# Replacements in a minibinder against an elongation factor 1-alpha C-terminal domain-related protein

The target is the elongation factor 1-alpha C-terminal domain-related protein from Sphingobacterium.

Target sequence: MLEAKNQGWRFPVQWVIRPQSADLHDYRGYAGRVLGEGLTVGEEVLVLPNGSRTRIKSIEFNGEQLQEAQNGSSVIVHLQDEIDISRGDYIISANHPARTEKSFEANISWFENKELDTSQIYLLQTHSKVSKIKIPEILFKYDIHNQEQLYNQSIGLNDIGRVVIKSADEIIFDKQNEFSENSRAIIIDPRTNLTVAAAIL

Starting binder sequence: MDIRKLIRELFEKAESAKNVREMEKLFKKFLSEYGKSFSKDDAIDFFLIAFDLLLDFFEKHPEEATGEDFREIYEFVVDFVRRILRQ

Predicted complex (target, then binder):
């Protein structure tokens, strides 16, 4: 699972931690898990979607201060500047911008007996948030055996297809060939709460 | 035992596989050794990465994998993951 050399890192914010003490009222922490390469104290970062730039002030794990955090680490990051950051926002390496889109294509692997319903609301779960989506268009289904693309077909159990996803929220992501770890998502049927598909964005 | 770390190590090896048959051997050996220890989150992580690699390989090297071989591995992985997710 190697990433492209120049992809940098992503830090989807899963939690905003505010100090309990009034004495530390401006010292917010952002909890998340590091994707891609590692991040380092003092490094310049870009905050998405708002576009603000700042630097990493500190990194902590279980109350201990770290100078860096590796891929896969769950840490708390503090920033030098006070920026309005919510759960679901991203902190990223400054020179490696990610995509922010509401409408995009994806390859999906479907694992539910009930076929994809292009009029249904589903949920798309990425690293930091869950968003309401529709999948209004099936572009094609892969016929892997004959190495062909099949058009005007339904997508059902074990099918792989390329679809258009339209999201209620802006989705911060990378394409598979740009930053594969940040191109992965799952699709959930909110009626059953079952995972019905994997998606590569 | 950190299953997530083991999954990452597996897929670093699988990325260098010459063909789909080598990937299949790696996946089957790994799942026989560690599959019973998977959480639902582990199964999702495994599937997303396996799907990513298999799809990438299929699109870039169609001449090095028969559709039958690809489908067999793909369905094996799907079946394994579905079993865990539906527990």
């Amino acid at each position: 699972m190697l990433e492209a050399k120049n992809q940098g890192w992503r830090f989807p914010v899963q939690w905003v931690i505010r100090p309990q003490s009034a004495d530390l009222h401006d010292y917010r922490g952002y909890a998340g898990r590091v994707l891609g390469e590692g991040l380092t104290v003092g490094e310049e970062v870009l905050v998405l979607p708002n576009g603000s730039r700042t630097r990493i002030k500190s990194i902590e794990f279980n109350g201990e201060q770290l100078q860096e955090a590796q891929n896969g680490s769950s840490v708390i990051v503090h920033l030098q500047d006070e920026i309005d950051i919510s759960r679901g926002d991203y902190i990223i390496s400054a020179n490696h911008p990610a995509r922010t889109e509401k409408s995009f294509e994806a390859n999906i692997s479907w694992f539910e007996n009930k076929e994809l319903d292009t009029s249904q609301i589903y949920l798309l779960q990425t690293h930091s948030k869950v968003s309401k989506i529709k999948i209004p268009e099936i572009l094609f289904k892969y016929d892997i055996h004959n190495q062909e693309q099949l058009y005007n077909q339904s997508i059902g159990l074990n099918d792989i297809g390329r679809v258009v996803i339209k999201s209620a929220d802006e989705i911060i992501f990378d394409k598979q060939n740009e930053f594969s770890e940040n191109s992965r998502a799952i699709i959930i049927d909110p009626r059953t709460n079952l995972t019905v598909a994997a998606a590569i964005l | 035992m950190d299953i997530r770390k083991l999954i990452r190590e597996l897929f670093e090896k699988a990325e260098s596989a010459k063909n789909v048959r080598e990937m299949e051997k790696l996946f089957k050996k790994f799942l026989s050794e560690y599959g019973k220890s998977f959480s639902k989150d582990d199964a999702i992580d495994f599937f997303l990465i396996a799907f990513d690699l298999l799809l990438d390989f299929f699109e870039k090297h169609p001449e090095e994998a028969t559709g039958e071989d690809f489908r067999e591995i793909y369905e094996f992985v799907v079946d394994f993951v579905r079993r865990i997710l539906r527990q």

Every statement about binding rests on a predicted score for the interface, and the structures too are computed rather than measured.

## Design 1: L48K/D52E/P62Q

With L48K/D52E/P62Q, computed binding goes down sharply from the starting sequence. Binder Leu48 rests against target Arg184, Ile186 and Ala198; lysine loses Ala198 and puts a positive charge beside the arginine, a likely mismatch. Binder Glu52 keeps the aspartate's salt bridge to Arg184 but drops its hydrogen bonds to target Gln176, while Gln62 loses a backbone hydrogen bond to target Gln147.

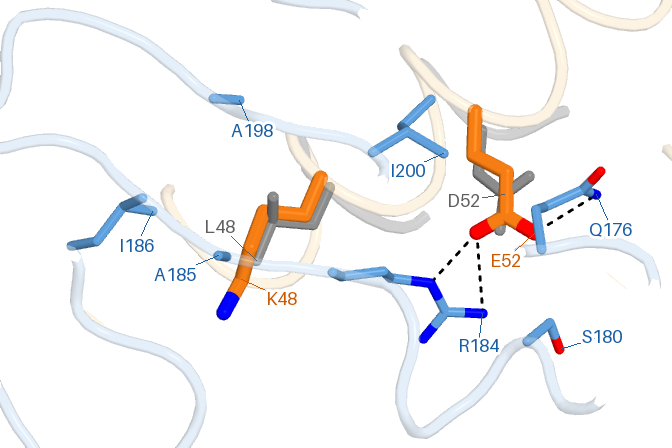
D52E and L48K near target Gln176, Arg184 and Ile186, with old side chains gray, new ones orange and target residues blue. Throughout, dashed lines are the polar contacts of just the one model drawn; only those that persist from model to model count as bonds in the text.

## Design 2: E12R/E15Q/R82Q

E12R/E15Q/R82Q ranks lower than the parent sequence, the best so far. Binder positions 12 and 15 make no lasting target contact, so suspicion falls on position 82 in helix 4. Arginine there lies against target Phe111 and Leu157 and hydrogen-bonds to the Phe111 backbone, whereas the shorter glutamine only grazes them.

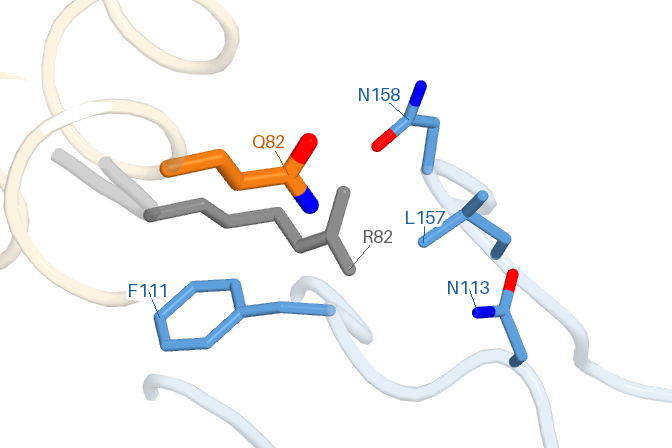
R82Q beside target Phe111, Leu157 and Asn158.

## Design 3: R8Q/I49Y/A65F

R8Q/I49Y/A65F is inferior by the score. Binder position 8 loses a faint contact with target Asn71, Tyr49 leans on target Arg184 as isoleucine does, and Phe65 gains a backbone hydrogen bond to target Gln147. These contacts do not explain the decline.

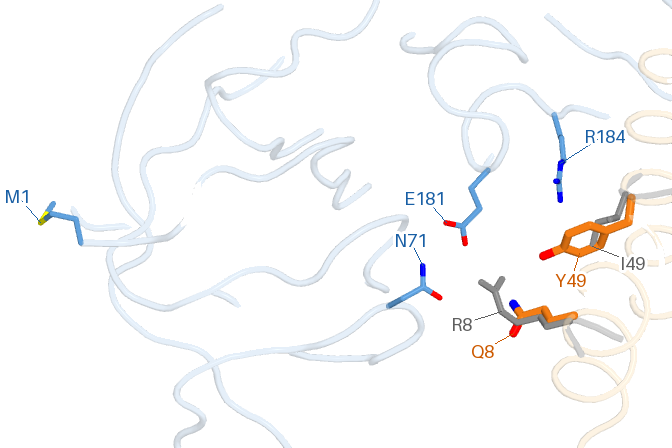
I49Y and R8Q with target Asn71, Glu181 and Arg184.

## Design 4: E12R/F47K/L48A

Computed binding falls steeply with E12R/F47K/L48A, and the binder cannot be placed reliably. In the parent sequence, Phe47 and Leu48 of helix 3 cover a largely nonpolar patch that includes target Phe111, Ile186 and Ala198. A charged lysine and a small alanine probably cover it poorly.

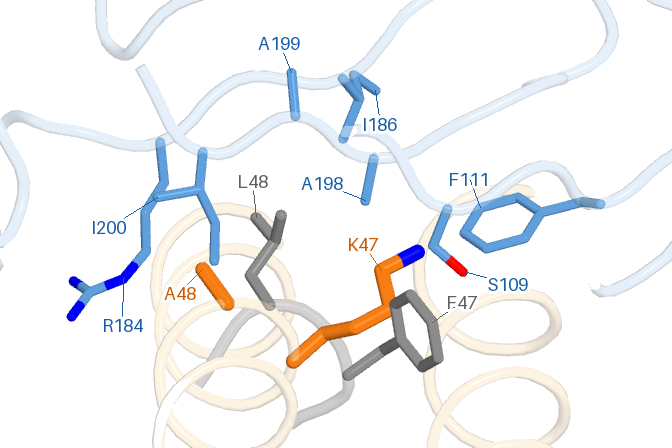
L48A and F47K with target Phe111, Ile186 and Ala198.

## Design 5: E15V/I49L/F51W

The parent sequence outranks E15V/I49L/F51W. Binder Phe51 sits on the target's strands, among Asn107, Ile108, Ser109, Ile160, Ala198 and Ile200. Tryptophan keeps all but Ala198, yet binder Leu48 loses target Ile186 and Ala198, and Leu49 only brushes target Arg184. The larger ring may shift helix 3.

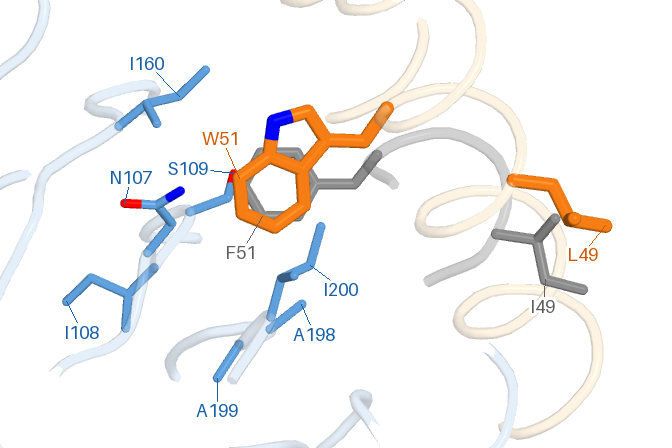
F51W and I49L with target Asn107, Ile160 and Ile200.

## Design 6: E12K/L48W/R82W

E12K/L48W/R82W ranks far lower and gives no trustworthy bound arrangement. Tryptophan may be too bulky for binder Leu48's place beside target Arg184 and Ile186, but binder Arg82 is removed too, so the cause is uncertain.

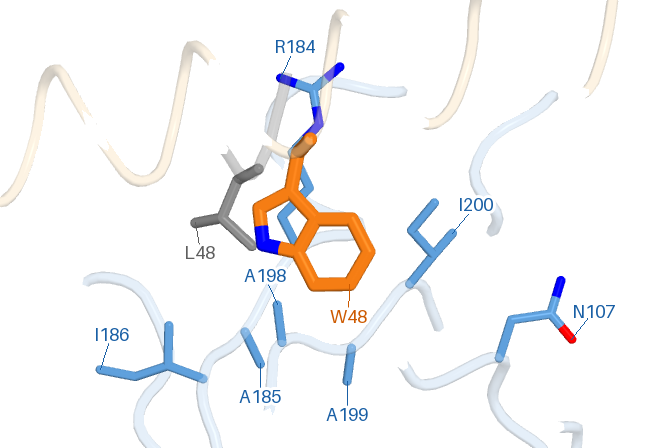
L48W with target Arg184, Ile186 and Ala198.

## Design 7: R4E/E68K/F70L

With R4E/E68K/F70L, computed binding goes up, and this becomes the parent sequence. Binder Arg4 in helix 1 lies close to target Arg33, and glutamate turns that pairing of like charges into a salt bridge. In helix 4, Lys68 settles against target His145, while Leu70 keeps target Ile144 but loses Ile160.

Binder Tyr74, Glu75 and Asp79 also gain hydrogen bonds to target Asn158, although binder Arg82 loses its bond to the target backbone at Phe111. The charge reversal is an appealing explanation, but it is not tested alone.

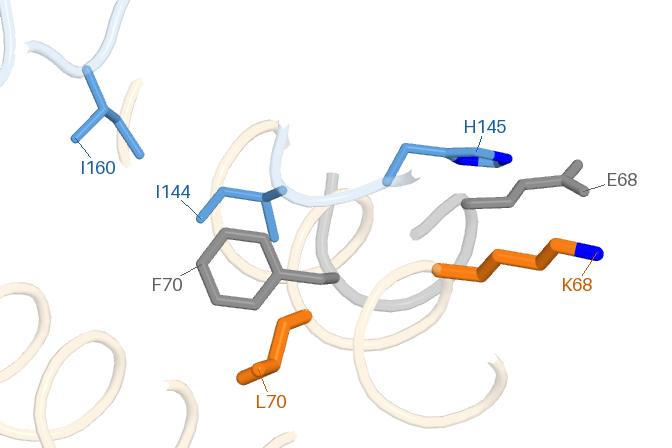
F70L and E68K near target Ile144, His145 and Ile160.

## Design 8: F47S/Y74N/R82E

F47S/Y74N/R82E scores as inferior to the new parent sequence. Binder Ser47 retains target Phe111 but not Ser109 or Ala198. Binder Asn74 still hydrogen-bonds to Ser109, yet lacks the tyrosine's contacts with target Asn158, and Glu82 also gives up a bond to Asn158. Removing two aromatic rings plausibly costs more than a new salt bridge from binder Arg71 to target Asp159 returns.

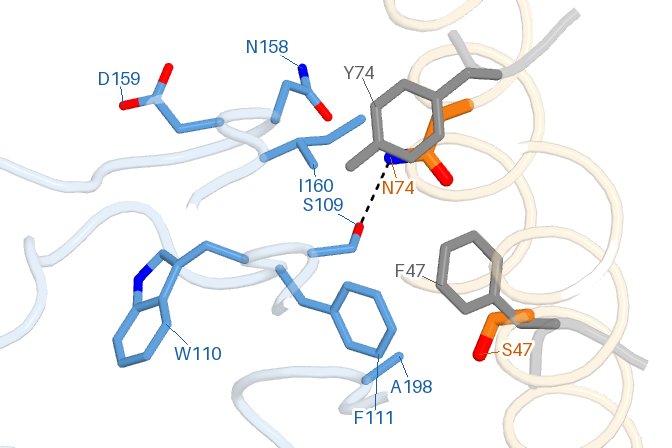
Y74N and F47S with target Ser109, Phe111 and Asn158.

## Design 9: E63G/R82Y/L85I

E63G/R82Y/L85I sends computed binding far down. Binder Tyr82 and Ile85 both touch target Phe111, and Gly63 gains a backbone hydrogen bond to target Gln147. However, binder positions 74, 75 and 82 all lose hydrogen bonds to target Asn158, which suggests that this polar network matters.

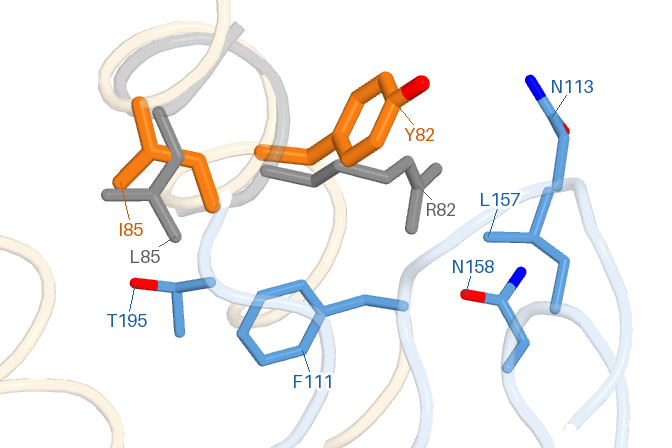
R82Y and L85I near target Phe111, Leu157 and Asn158.

## Design 10: F47L/E63Y/Y74V

By the score, F47L/E63Y/Y74V is greatly inferior. Binder Tyr74 spans target Ser109, Asn158 and Ile160, hydrogen-bonding to the first two; valine is short, has no hydroxyl and scarcely reaches this surface. Binder Leu47 also loses Ser109, and Tyr63 finds no steady partner. The missing rings are again the likely cause.

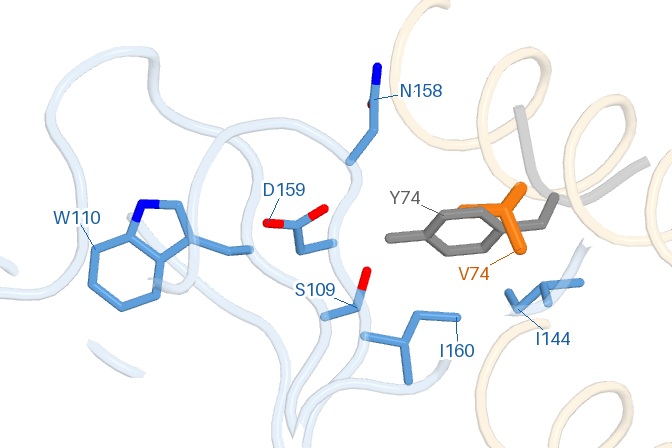
Y74V with target Ser109, Asn158 and Ile160.

## Design 11: F11Y/F58I/R82K

F11Y/F58I/R82K ranks higher and is carried forward as the parent sequence. Binder position 11, previously without a steady contact, acquires a hydroxyl and hydrogen-bonds to target Ser180. Binder position 58 trades target Ile144 and Gln147 for Tyr142, and its neighbour Glu59 gains hydrogen bonds to target Asn107 and Tyr142.

Binder Lys82 preserves the positive charge and the bond to target Asn158 while resting on target Phe111. The new polar contacts may together outweigh some packing lost at binder positions 48, 49 and 52.

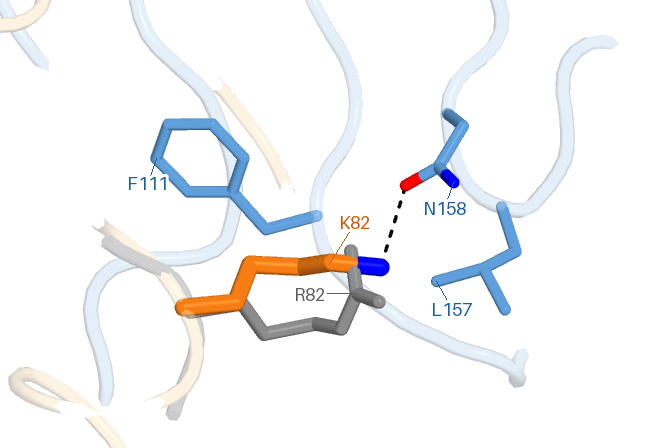
R82K beside target Phe111, Leu157 and Asn158.

## Design 12: L48V/D52A/R86Y

Computed binding goes down with L48V/D52A/R86Y. Binder Val48 no longer reaches target Ala198, and Ala52 forfeits the salt bridge to target Arg184 and the hydrogen bonds to Gln176. Binder Tyr86 adds contacts with target Phe111, Leu194 and Thr195, apparently too little to compensate.

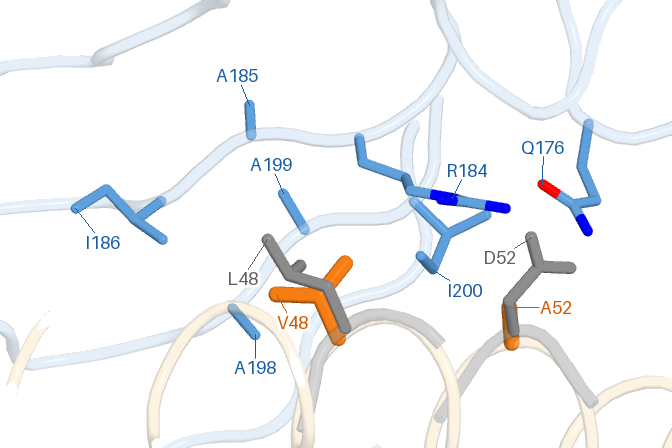
L48V and D52A near target Gln176, Arg184 and Ala198.

## Design 13: Y11W/I49Y/Y74M

Y11W/I49Y/Y74M lands far below the parent sequence. Binder Trp11 exchanges the bond to target Ser180 for contact with target Leu2 and Glu3. Binder Met74 keeps only target Ile160, losing the hydrogen bonds to Ser109 and Asn158. These losses seem to outweigh a new hydrogen bond from binder Tyr49 to target Arg184.

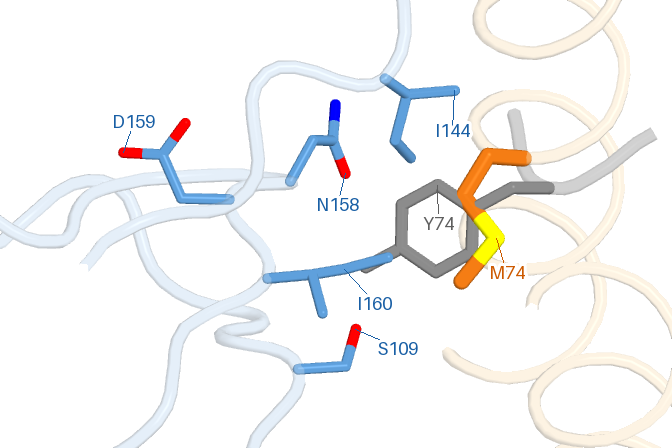
Y74M with target Ser109, Asn158 and Ile160.

## Design 14: L55K/I58L/L85M

For L55K/I58L/L85M, computed binding drops heavily, and the modelled complex is too uncertain to read. In the parent sequence, Leu55 lies on target Asn107 and Ile200. A charge in that partly nonpolar spot is the leading suspect, since the other two replacements remain hydrophobic.

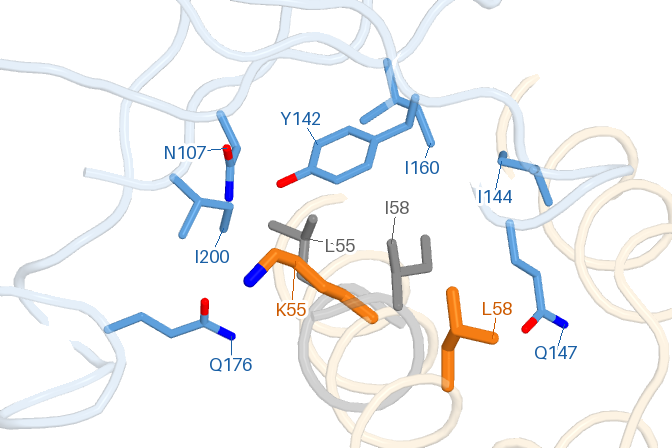
L55K and I58L with target Asn107, Tyr142 and Ile200.

## Design 15: L48Y/K60L/R86N

L48Y/K60L/R86N ranks much lower. Binder Tyr48 forms hydrogen bonds to the target backbone at Ala185 and Ala199, as Asn86 does at Thr195, while Leu60 makes no steady contact. Yet binder positions 48 and 51 both lose target Ala198, and Asp52 loses its backbone bond to target Gln176. The ring may displace its neighbours, so extra hydrogen bonds need not mean a better fit.

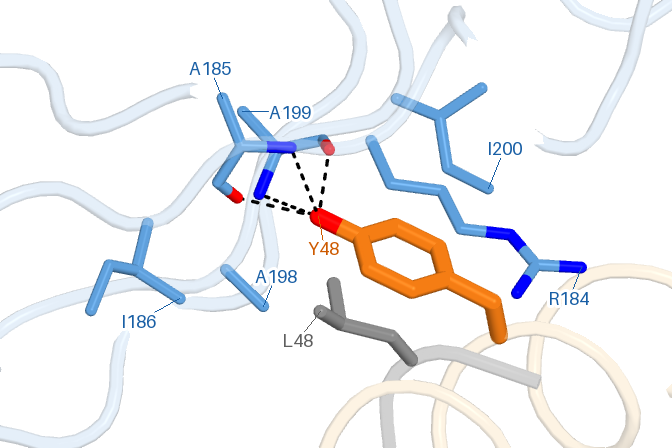
L48Y among target Arg184, Ala185, Ala198 and Ala199.

## Design 16: D52E/T66S/V78S

Computed binding is essentially unchanged by D52E/T66S/V78S, and the parent sequence stays. Binder Glu52 keeps the salt bridge to target Arg184 and the backbone bond to Gln176. Binder Ser78 swaps contact with target Phe111 for a hydrogen bond to Asn158, and position 66 remains peripheral. This tolerance of glutamate hints that D52E is not the main problem in design 1.

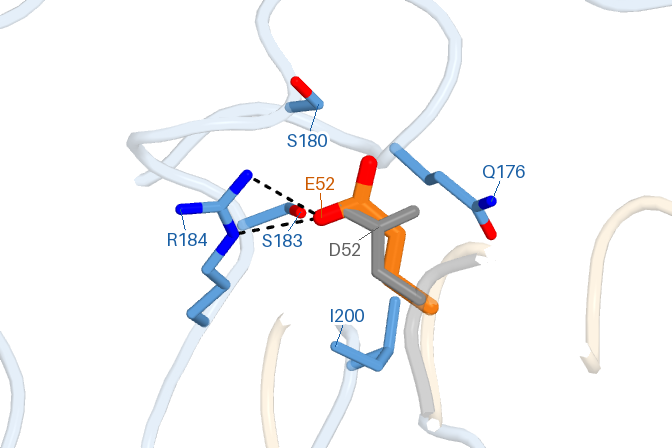
D52E near target Gln176, Arg184 and Ile200.

## Design 17: F47Y/L55I/E75A

F47Y/L55I/E75A is far inferior by the score. Binder Tyr47 adds hydrogen bonds to target Ser109, but Ile55 loses target Ile200 and Ala75 loses the bond to target Asn158. Either loss could be responsible, as could the cost of burying a hydroxyl.

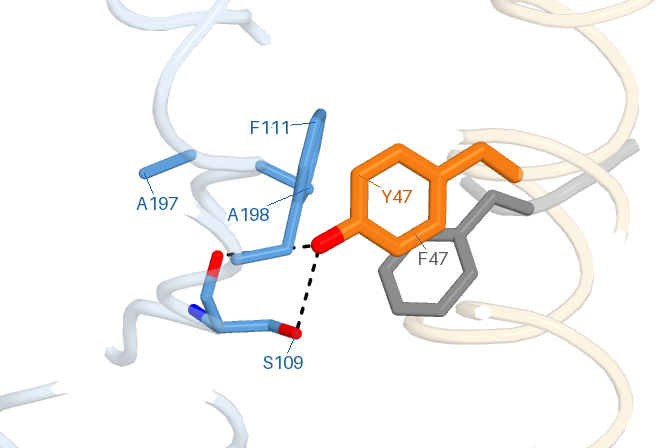
F47Y with target Ser109, Phe111 and Ala198.

## Design 18: E4A/P62K/Y74R

With E4A/P62K/Y74R, computed binding goes down by a wide margin. Binder Ala4 gives up the salt bridge to target Arg33, and Lys62 the backbone bond to target Gln147. Binder Arg74 holds target Asn158 and Ile160 but not Ser109 or Ile144. Contacts disappear at separate sites, so the cost may be shared.

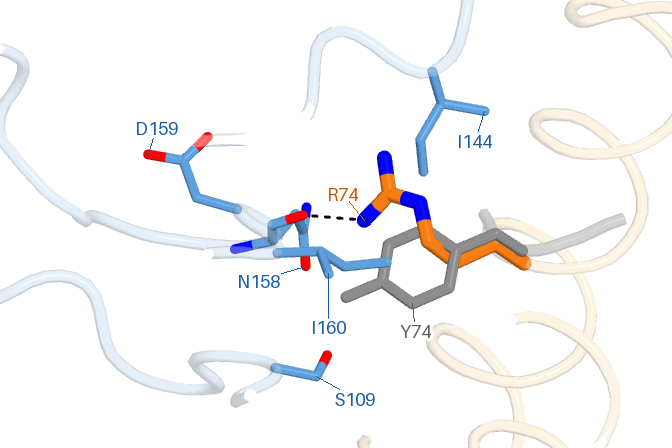
Y74R with target Ser109, Ile144, Asn158 and Ile160.

## R4E/F11Y/F58I/E68K/F70L/R82K and what the target wants

The best design overall is design 11, which includes the replacements of design 7 and ranks far higher than the start.

Final binder sequence: MDIEKLIRELYEKAESAKNVREMEKLFKKFLSEYGKSFSKDDAIDFFLIAFDLLLDFIEKHPEEATGKDLREIYEFVVDFVKRILRQ

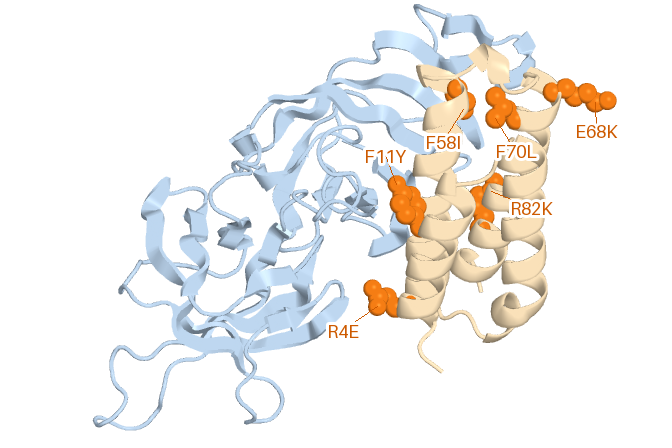
The whole final complex, with the target pale blue, the binder pale orange and side chains that differ from the start as orange spheres.

The predictions favor a hydrophobic face on binder helix 3, with Phe47, Leu48, Phe51 and Leu55 over the target's strands. Next to it they favor an acid at position 52 facing target Arg184. On binder helix 4 they favor Tyr74, which combines ring packing with hydrogen bonds to target Ser109 and Asn158, supported by Glu75 and a long positive side chain at 82.

Around the edge, the higher-ranked binders pair Glu4 with target Arg33, and the best also pairs Tyr11 with target Ser180 and Glu59 with target Asn107 and Tyr142. Because replacements come in groups, each preference is an inference.

The predictions argue against adding charge to the hydrophobic face, enlarging or shrinking binder Leu48, and removing the rings at 47 and 74. They also disfavor gaining a new hydrogen bond at the expense of the contacts around it.